The starting design is a nanobody (VHH) modelled against the divalent-cation tolerance protein CutA from a candidate-phylum bacterium. Its CDR2 lies along the target's helices, while CDR3 reaches across a loop to the neighbouring strands.

Target sequence: MTDLVLVLSTAASAEEGLGIGRRLVEERLAACVSVVPSARSVYLWEGELQEADEALLMIKTRRDRYPDLARRIQELHSYSVPEIVAVSIDSGAPAYVDWVRQTVAPGGGEPSL

Starting nanobody sequence: EVQLLESGGGLVQPGGSLRLSCAASGFSMSKYAMSWVRQAPGKGPEWVSGINRNGELTYYADSVKGRFTISRDNSKNTLYLQMNSLRAEDTAVYYCAKAGPHGRSAEEAYRGQGTLVTVSS

Structure prediction before any mutation:
Amino acid sequence: MTDLVLVLSTAASAEEGLGIGRRLVEERLAACVSVVPSARSVYLWEGELQEADEALLMIKTRRDRYPDLARRIQELHSYSVPEIVAVSIDSGAPAYVDWVRQTVAPGGGEPSL
Amino acid sequence: EVQLLESGGGLVQPGGSLRLSCAASGFSMSKYAMSWVRQAPGKGPEWVSGINRNGELTYYADSVKGRFTISRDNSKNTLYLQMNSLRAEDTAVYYCAKAGPHGRSAEEAYRGQGTLVTVSS
């Protein structure tokens, strides 16, 4: 069991997804963000079946950064209640896991919430 | 009571410009991403542009990119859309909205009256 999470989020376009991803990496909230540019989403909204083209973000970070990461995604996102879901990474290649741990900034030193 | 009041629409020639405003009351706009949605006669709603809570990031539909600019003034609780190089296909009623939870297509969050933009020679 690692201390890493894969955070999944969707964006209204690949352009938005890349914009969010760049900010998260630049701010050291995530080590890596992969953007899958074409996802077909199906959901109910106010009782009506909806289908939309979206982009899927796959975000690799430490579990202890998830609260700050999620807050930052909400601030950056064009949706008012964006999808932000974390899945634990059970195992990974040791060198990659170590790289993610070292790349993501510690949570300490942040202003009080 | 939450209200959104759009203004600034009118009749304009192709190539012209308009600036739309949306005054919000009953809630703090600064807590929400905001968007503009338009509806042409006989068509469904079309998302036009969005802006995150503090204006740091802006987004545009491909059809308006480079011509329209979304902005907000949270101190005035007001959202704006600067529309340049207007085309006949921009003719629509324009609504501002709190961004929805999932989609841009806006089975929209709120109904204002909207503001009519007509682009015609």

Numbering is sequential along each chain and follows no antibody scheme. In CDR2, binder residues N52, R53 and L57 cover the target's Q74 to L76, E56 pairs with target arginines, and Y59 rests on target E16 and S78. In CDR3, the backbone hydrogen-bonds to target S80, while P101 and H102 meet target W45 and Y43. Nothing here is measured in a laboratory: the structures are computed, and each effect is judged from the predicted interface. Each variant is compared with the template, the best design up to that point.

A99H, in the binder's CDR3, is predicted to be harmful. The backbone of A99 hydrogen-bonds to target S80, whereas the histidine variant cannot be placed reliably on the target. A bulky ring may disturb the loop shape that presents this bond, and the starting design remains the template.

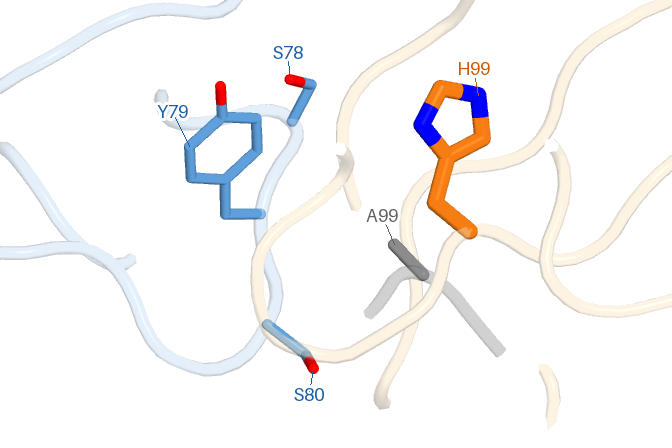
A99H beside target S78, Y79 and S80, with the old side chain in gray, the new one in orange and target residues in blue. These views use one predicted model apiece and draw its polar contacts as dashes; the discussion ignores those that don't recur across predictions.

The CDR2 mutation E56Y is predicted to be very harmful. Binder E56 forms salt bridges with target R23 and R72, despite lying near the acidic E27, and with tyrosine no dependable binding mode emerges. A neutral ring cannot supply that charge pairing, which probably explains the loss.

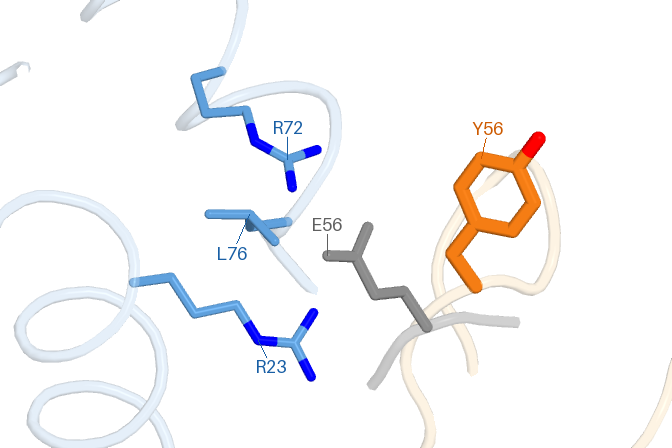
E56Y with target R23, R72 and L76.

At the next binder position, L57I is predicted to do severe harm. The leucine sits against target R23 and L76, while the variant's placement is uncertain. Isoleucine has the same size and hydrophobic character but branches closer to the backbone, so the result suggests that shape matters here.

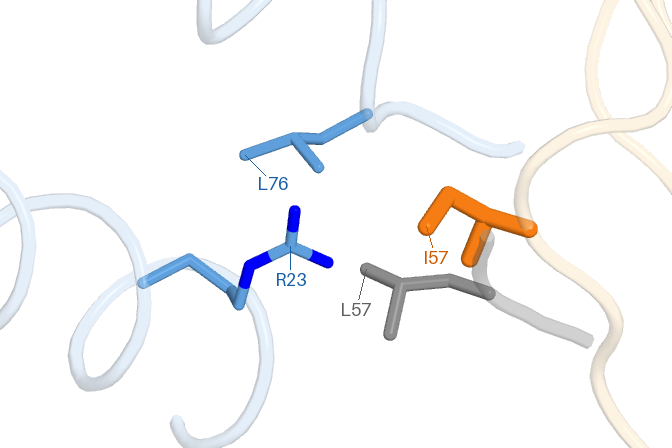
L57I next to target R23 and L76.

For N52K, the predicted effect is strongly harmful. Binder N52 hydrogen-bonds to the backbone of target E75 and nestles against E75 and L76, at the end of a helix. The lysine variant gives no trustworthy contacts to compare, but a long, charged side chain plausibly fits poorly where a short amide meets the target backbone.

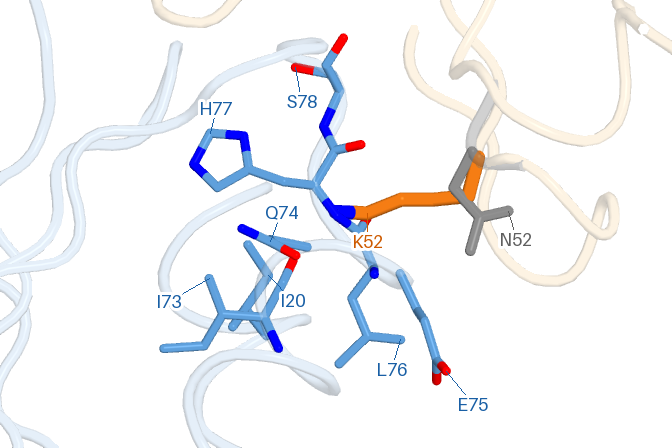
N52K, overlaid on the template's pose, with target I20 and I73 to S78.

G103T, in CDR3, is predicted to be harmful. The binder's glycine only grazes target Y43 and Y79, and the threonine variant has no well-defined position, so the contacts do not explain the result. The loop may depend on the backbone freedom of glycine.

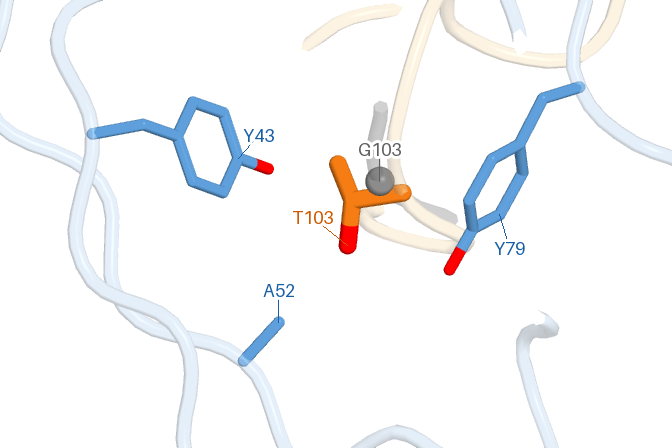
G103T near target Y43, A52 and Y79.

A99E revisits binder position 99 and is predicted to harm binding. The variant docks too uncertainly to show whether the backbone bond to target S80 survives. Histidine and glutamate differ in charge but are both larger and more polar than alanine, which suggests a preference for a small, nonpolar side chain.

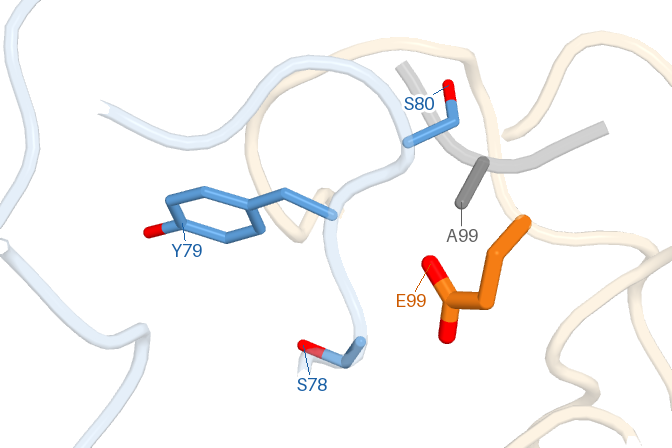
A99E alongside target S78, Y79 and S80.

The mutation P101Q is predicted to be harmless, with no real gain. Binder P101 leans on target W45 and V81. Glutamine keeps only the V81 contact, and the neighbouring G100 loses a backbone hydrogen bond to target S80. These losses appear tolerable, but the mutation is not carried forward.

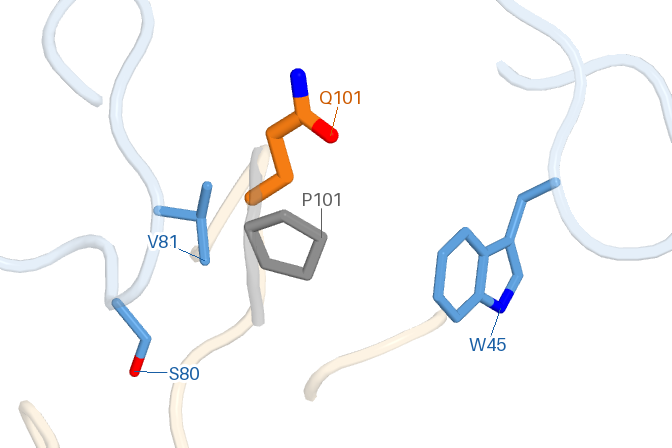
P101Q with target W45, S80 and V81.

R53V, in CDR2, is predicted to be highly harmful. Binder R53 lies against target Q74, and the valine variant finds no convincing fit. A short, branched side chain may fail to reach the helix, although this modest contact hardly accounts for so large an effect. The template is still the starting design.

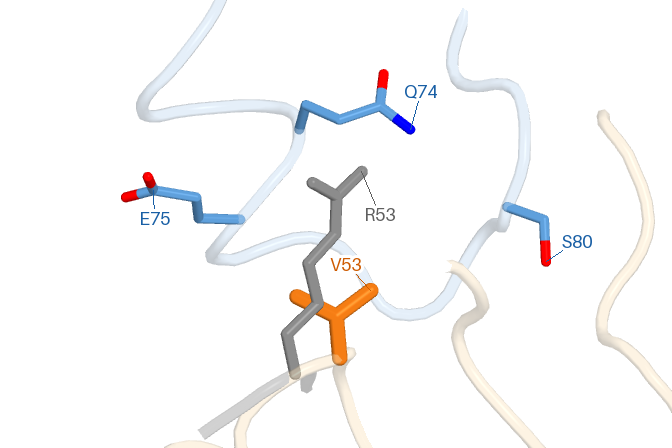
R53V shown with target Q74, E75 and S80.

Y59E, also in CDR2, is predicted to be helpful. The binder's tyrosine touches target E16 and S78 and hydrogen-bonds to the backbone of L76. Glutamate instead hydrogen-bonds to target S13 and rests against E15, despite their like charges. Contacts also appear elsewhere: binder E56 meets target L76, binder L57 meets target G19, and binder P101 forms a backbone-to-backbone bond with target S80. The benefit may therefore come from a resettling of the interface as well as from the S13 bond. This variant becomes the template.

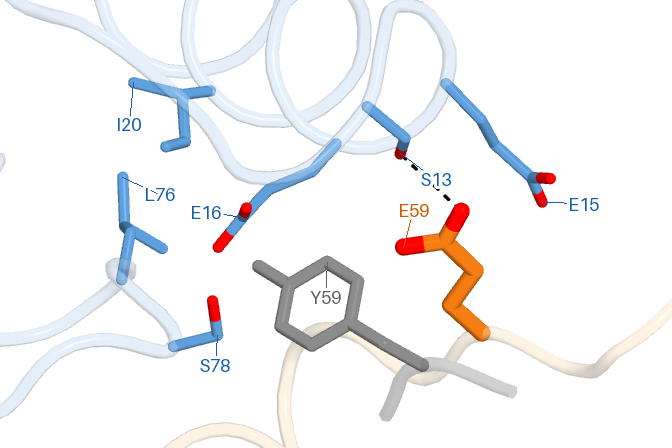
Y59E among target S13, E15, E16, L76 and S78.

On that background, the CDR3 mutation H102R is predicted to help. Binder H102 lies against target Y43 and Y79. Arginine preserves this packing and adds a hydrogen bond to target T10 and salt bridges with E54 and E83. Its length seems well suited to passing the aromatic rings and delivering a positive charge to the acidic residues. The template now carries both Y59E and H102R.

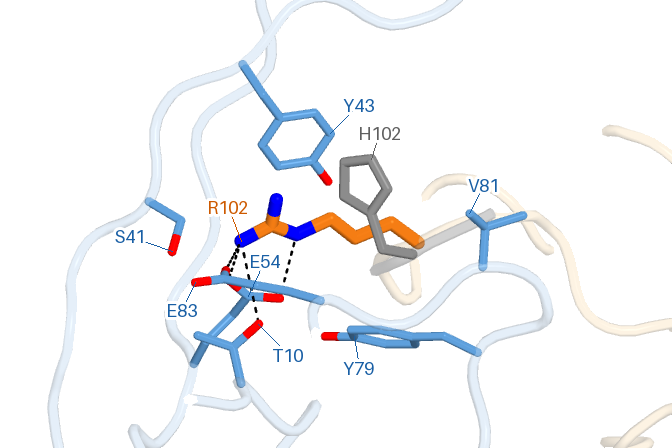
H102R among target T10, Y43, E54, Y79 and E83.

R102K keeps the positive charge at this binder position and is predicted to be harmful. Lysine still touches target Y43, but the Y79 contact, the T10 hydrogen bond and the salt bridges to E54 and E83 all disappear. Charge alone thus seems insufficient. Arginine's broad, flat guanidinium group can bond in several directions, which lysine's compact amine probably cannot match here.

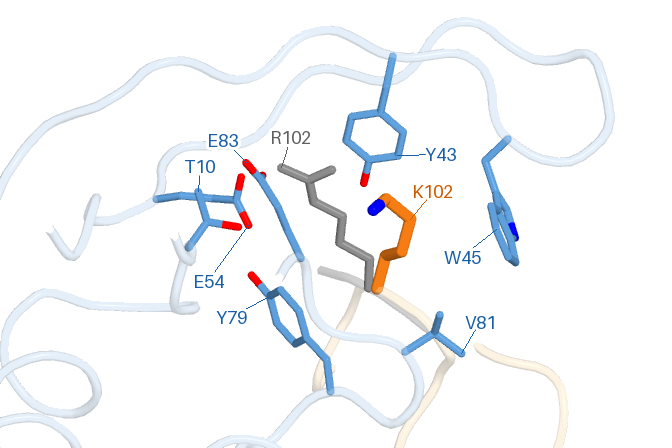
R102K with target T10, Y43, E54, Y79 and E83.

E59Y restores the binder's original tyrosine while retaining R102, and is predicted to be very harmful. The hydrogen bond to target S13 and the contact with E15 are lost. Tyrosine lies against target E16 without recovering its earlier contacts with L76 and S78. Glutamate is thus favored with either histidine or arginine at position 102, suggesting that its fit outweighs any repulsion from target E15 and E16. The template keeps E59.

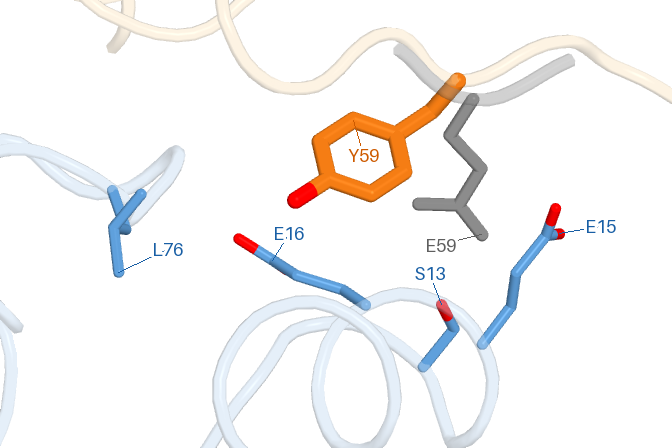
E59Y beside target S13, E15, E16 and L76.

For S105R, in CDR3, the prediction is a harmless change. The binder's serine hydrogen-bonds to target Q50, whereas arginine makes no consistent contact with the target. That bond appears to contribute little, and with nothing gained, serine stays.

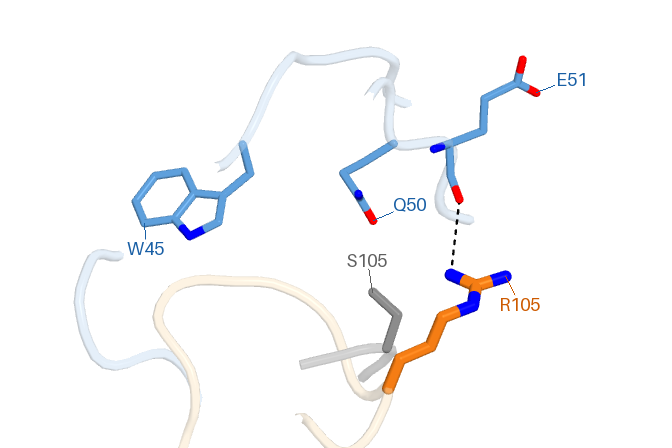
S105R near target W45, Q50 and E51.

In CDR1, Y32L is predicted to be harmless, leaving the design about level with the template. Binder Y32 rests on target S80, which the smaller leucine only brushes. The ring's contact seems dispensable, but the mutation is not adopted.

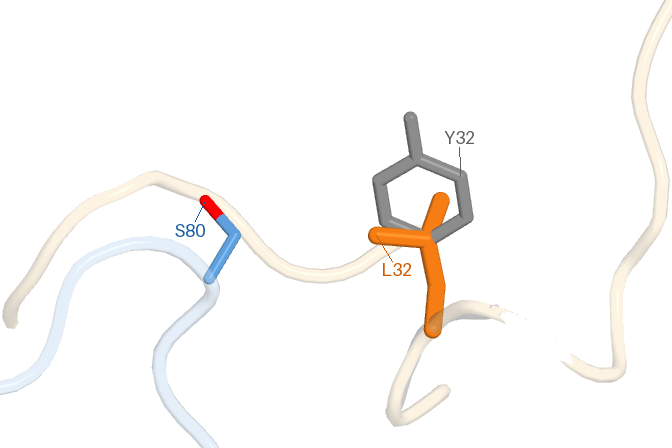
Y32L next to target S80.

R102Y places an aromatic ring in the binder's CDR3 and is predicted to be harmful. Tyrosine maintains the packing against target Y43 and Y79 but gives up the bonds to T10, E54 and E83. Because the packing survives, the polar interactions are the likely source of arginine's advantage.

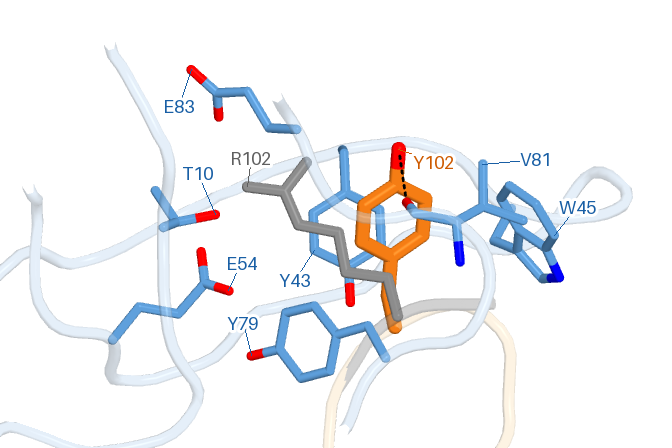
R102Y shown with target T10, Y43, E54, Y79 and E83.

With R102F, the predicted effect is harmful. Phenylalanine contacts target Y43 and W45 in place of Y43 and Y79, and has no polar group to offer T10, E54 or E83. This fits the pattern at binder position 102, where only arginine, among the residues tried, engages both the aromatic and the acidic parts of the site. The template is unchanged.

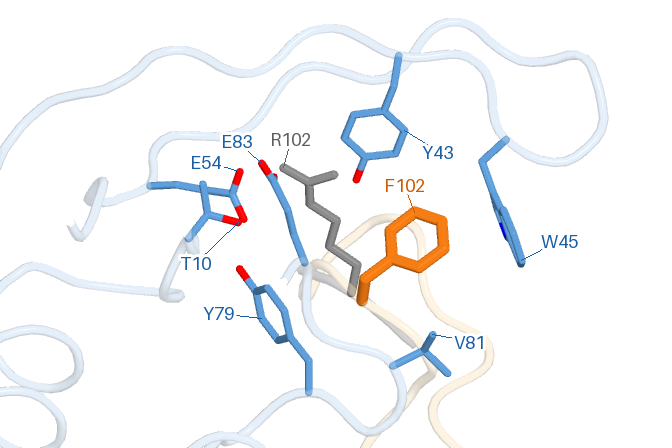
R102F among target T10, Y43, W45, E54, Y79 and E83.

The best design overall is the template carrying Y59E and H102R. It is predicted to bind far better than the starting nanobody, although confidence in its modelled interface is moderate.

Final nanobody sequence: EVQLLESGGGLVQPGGSLRLSCAASGFSMSKYAMSWVRQAPGKGPEWVSGINRNGELTEYADSVKGRFTISRDNSKNTLYLQMNSLRAEDTAVYYCAKAGPRGRSAEEAYRGQGTLVTVSS

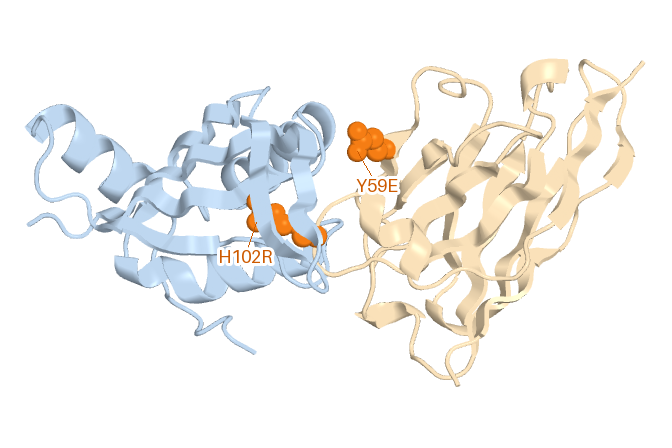
The whole final complex, with the target in pale blue, the binder in pale orange and the side chains that differ from the start as orange spheres.

Against this face of CutA, the predictions favor a binder that holds the helices with CDR2 and the adjoining loop and strands with CDR3. In CDR2, they favor a short amide at position 52 for the backbone of target E75, arginine over valine at 53 beside Q74, and an acid at 56 for R23 and R72. Leucine suits position 57 against target G19, I20 and L76, and glutamate at 59 reaches target S13 despite its acidic neighbours. In CDR3, they favor arginine at 102, which lies along target Y43 and Y79 while bonding to T10, E54 and E83. Small residues are preferred at 99 and 103, flanking the stretch of binder backbone that pairs with target S80 and V81.

Binder positions 32, 101 and 105 each tolerate the one substitution tried, without predicted benefit. The changes to avoid, on these predictions, are added bulk at 99 or 103, lysine at 52, β-branched residues at 53 or 57, tyrosine in place of the acids at 56 or 59, and residues at 102 that offer only a positive charge or only an aromatic ring.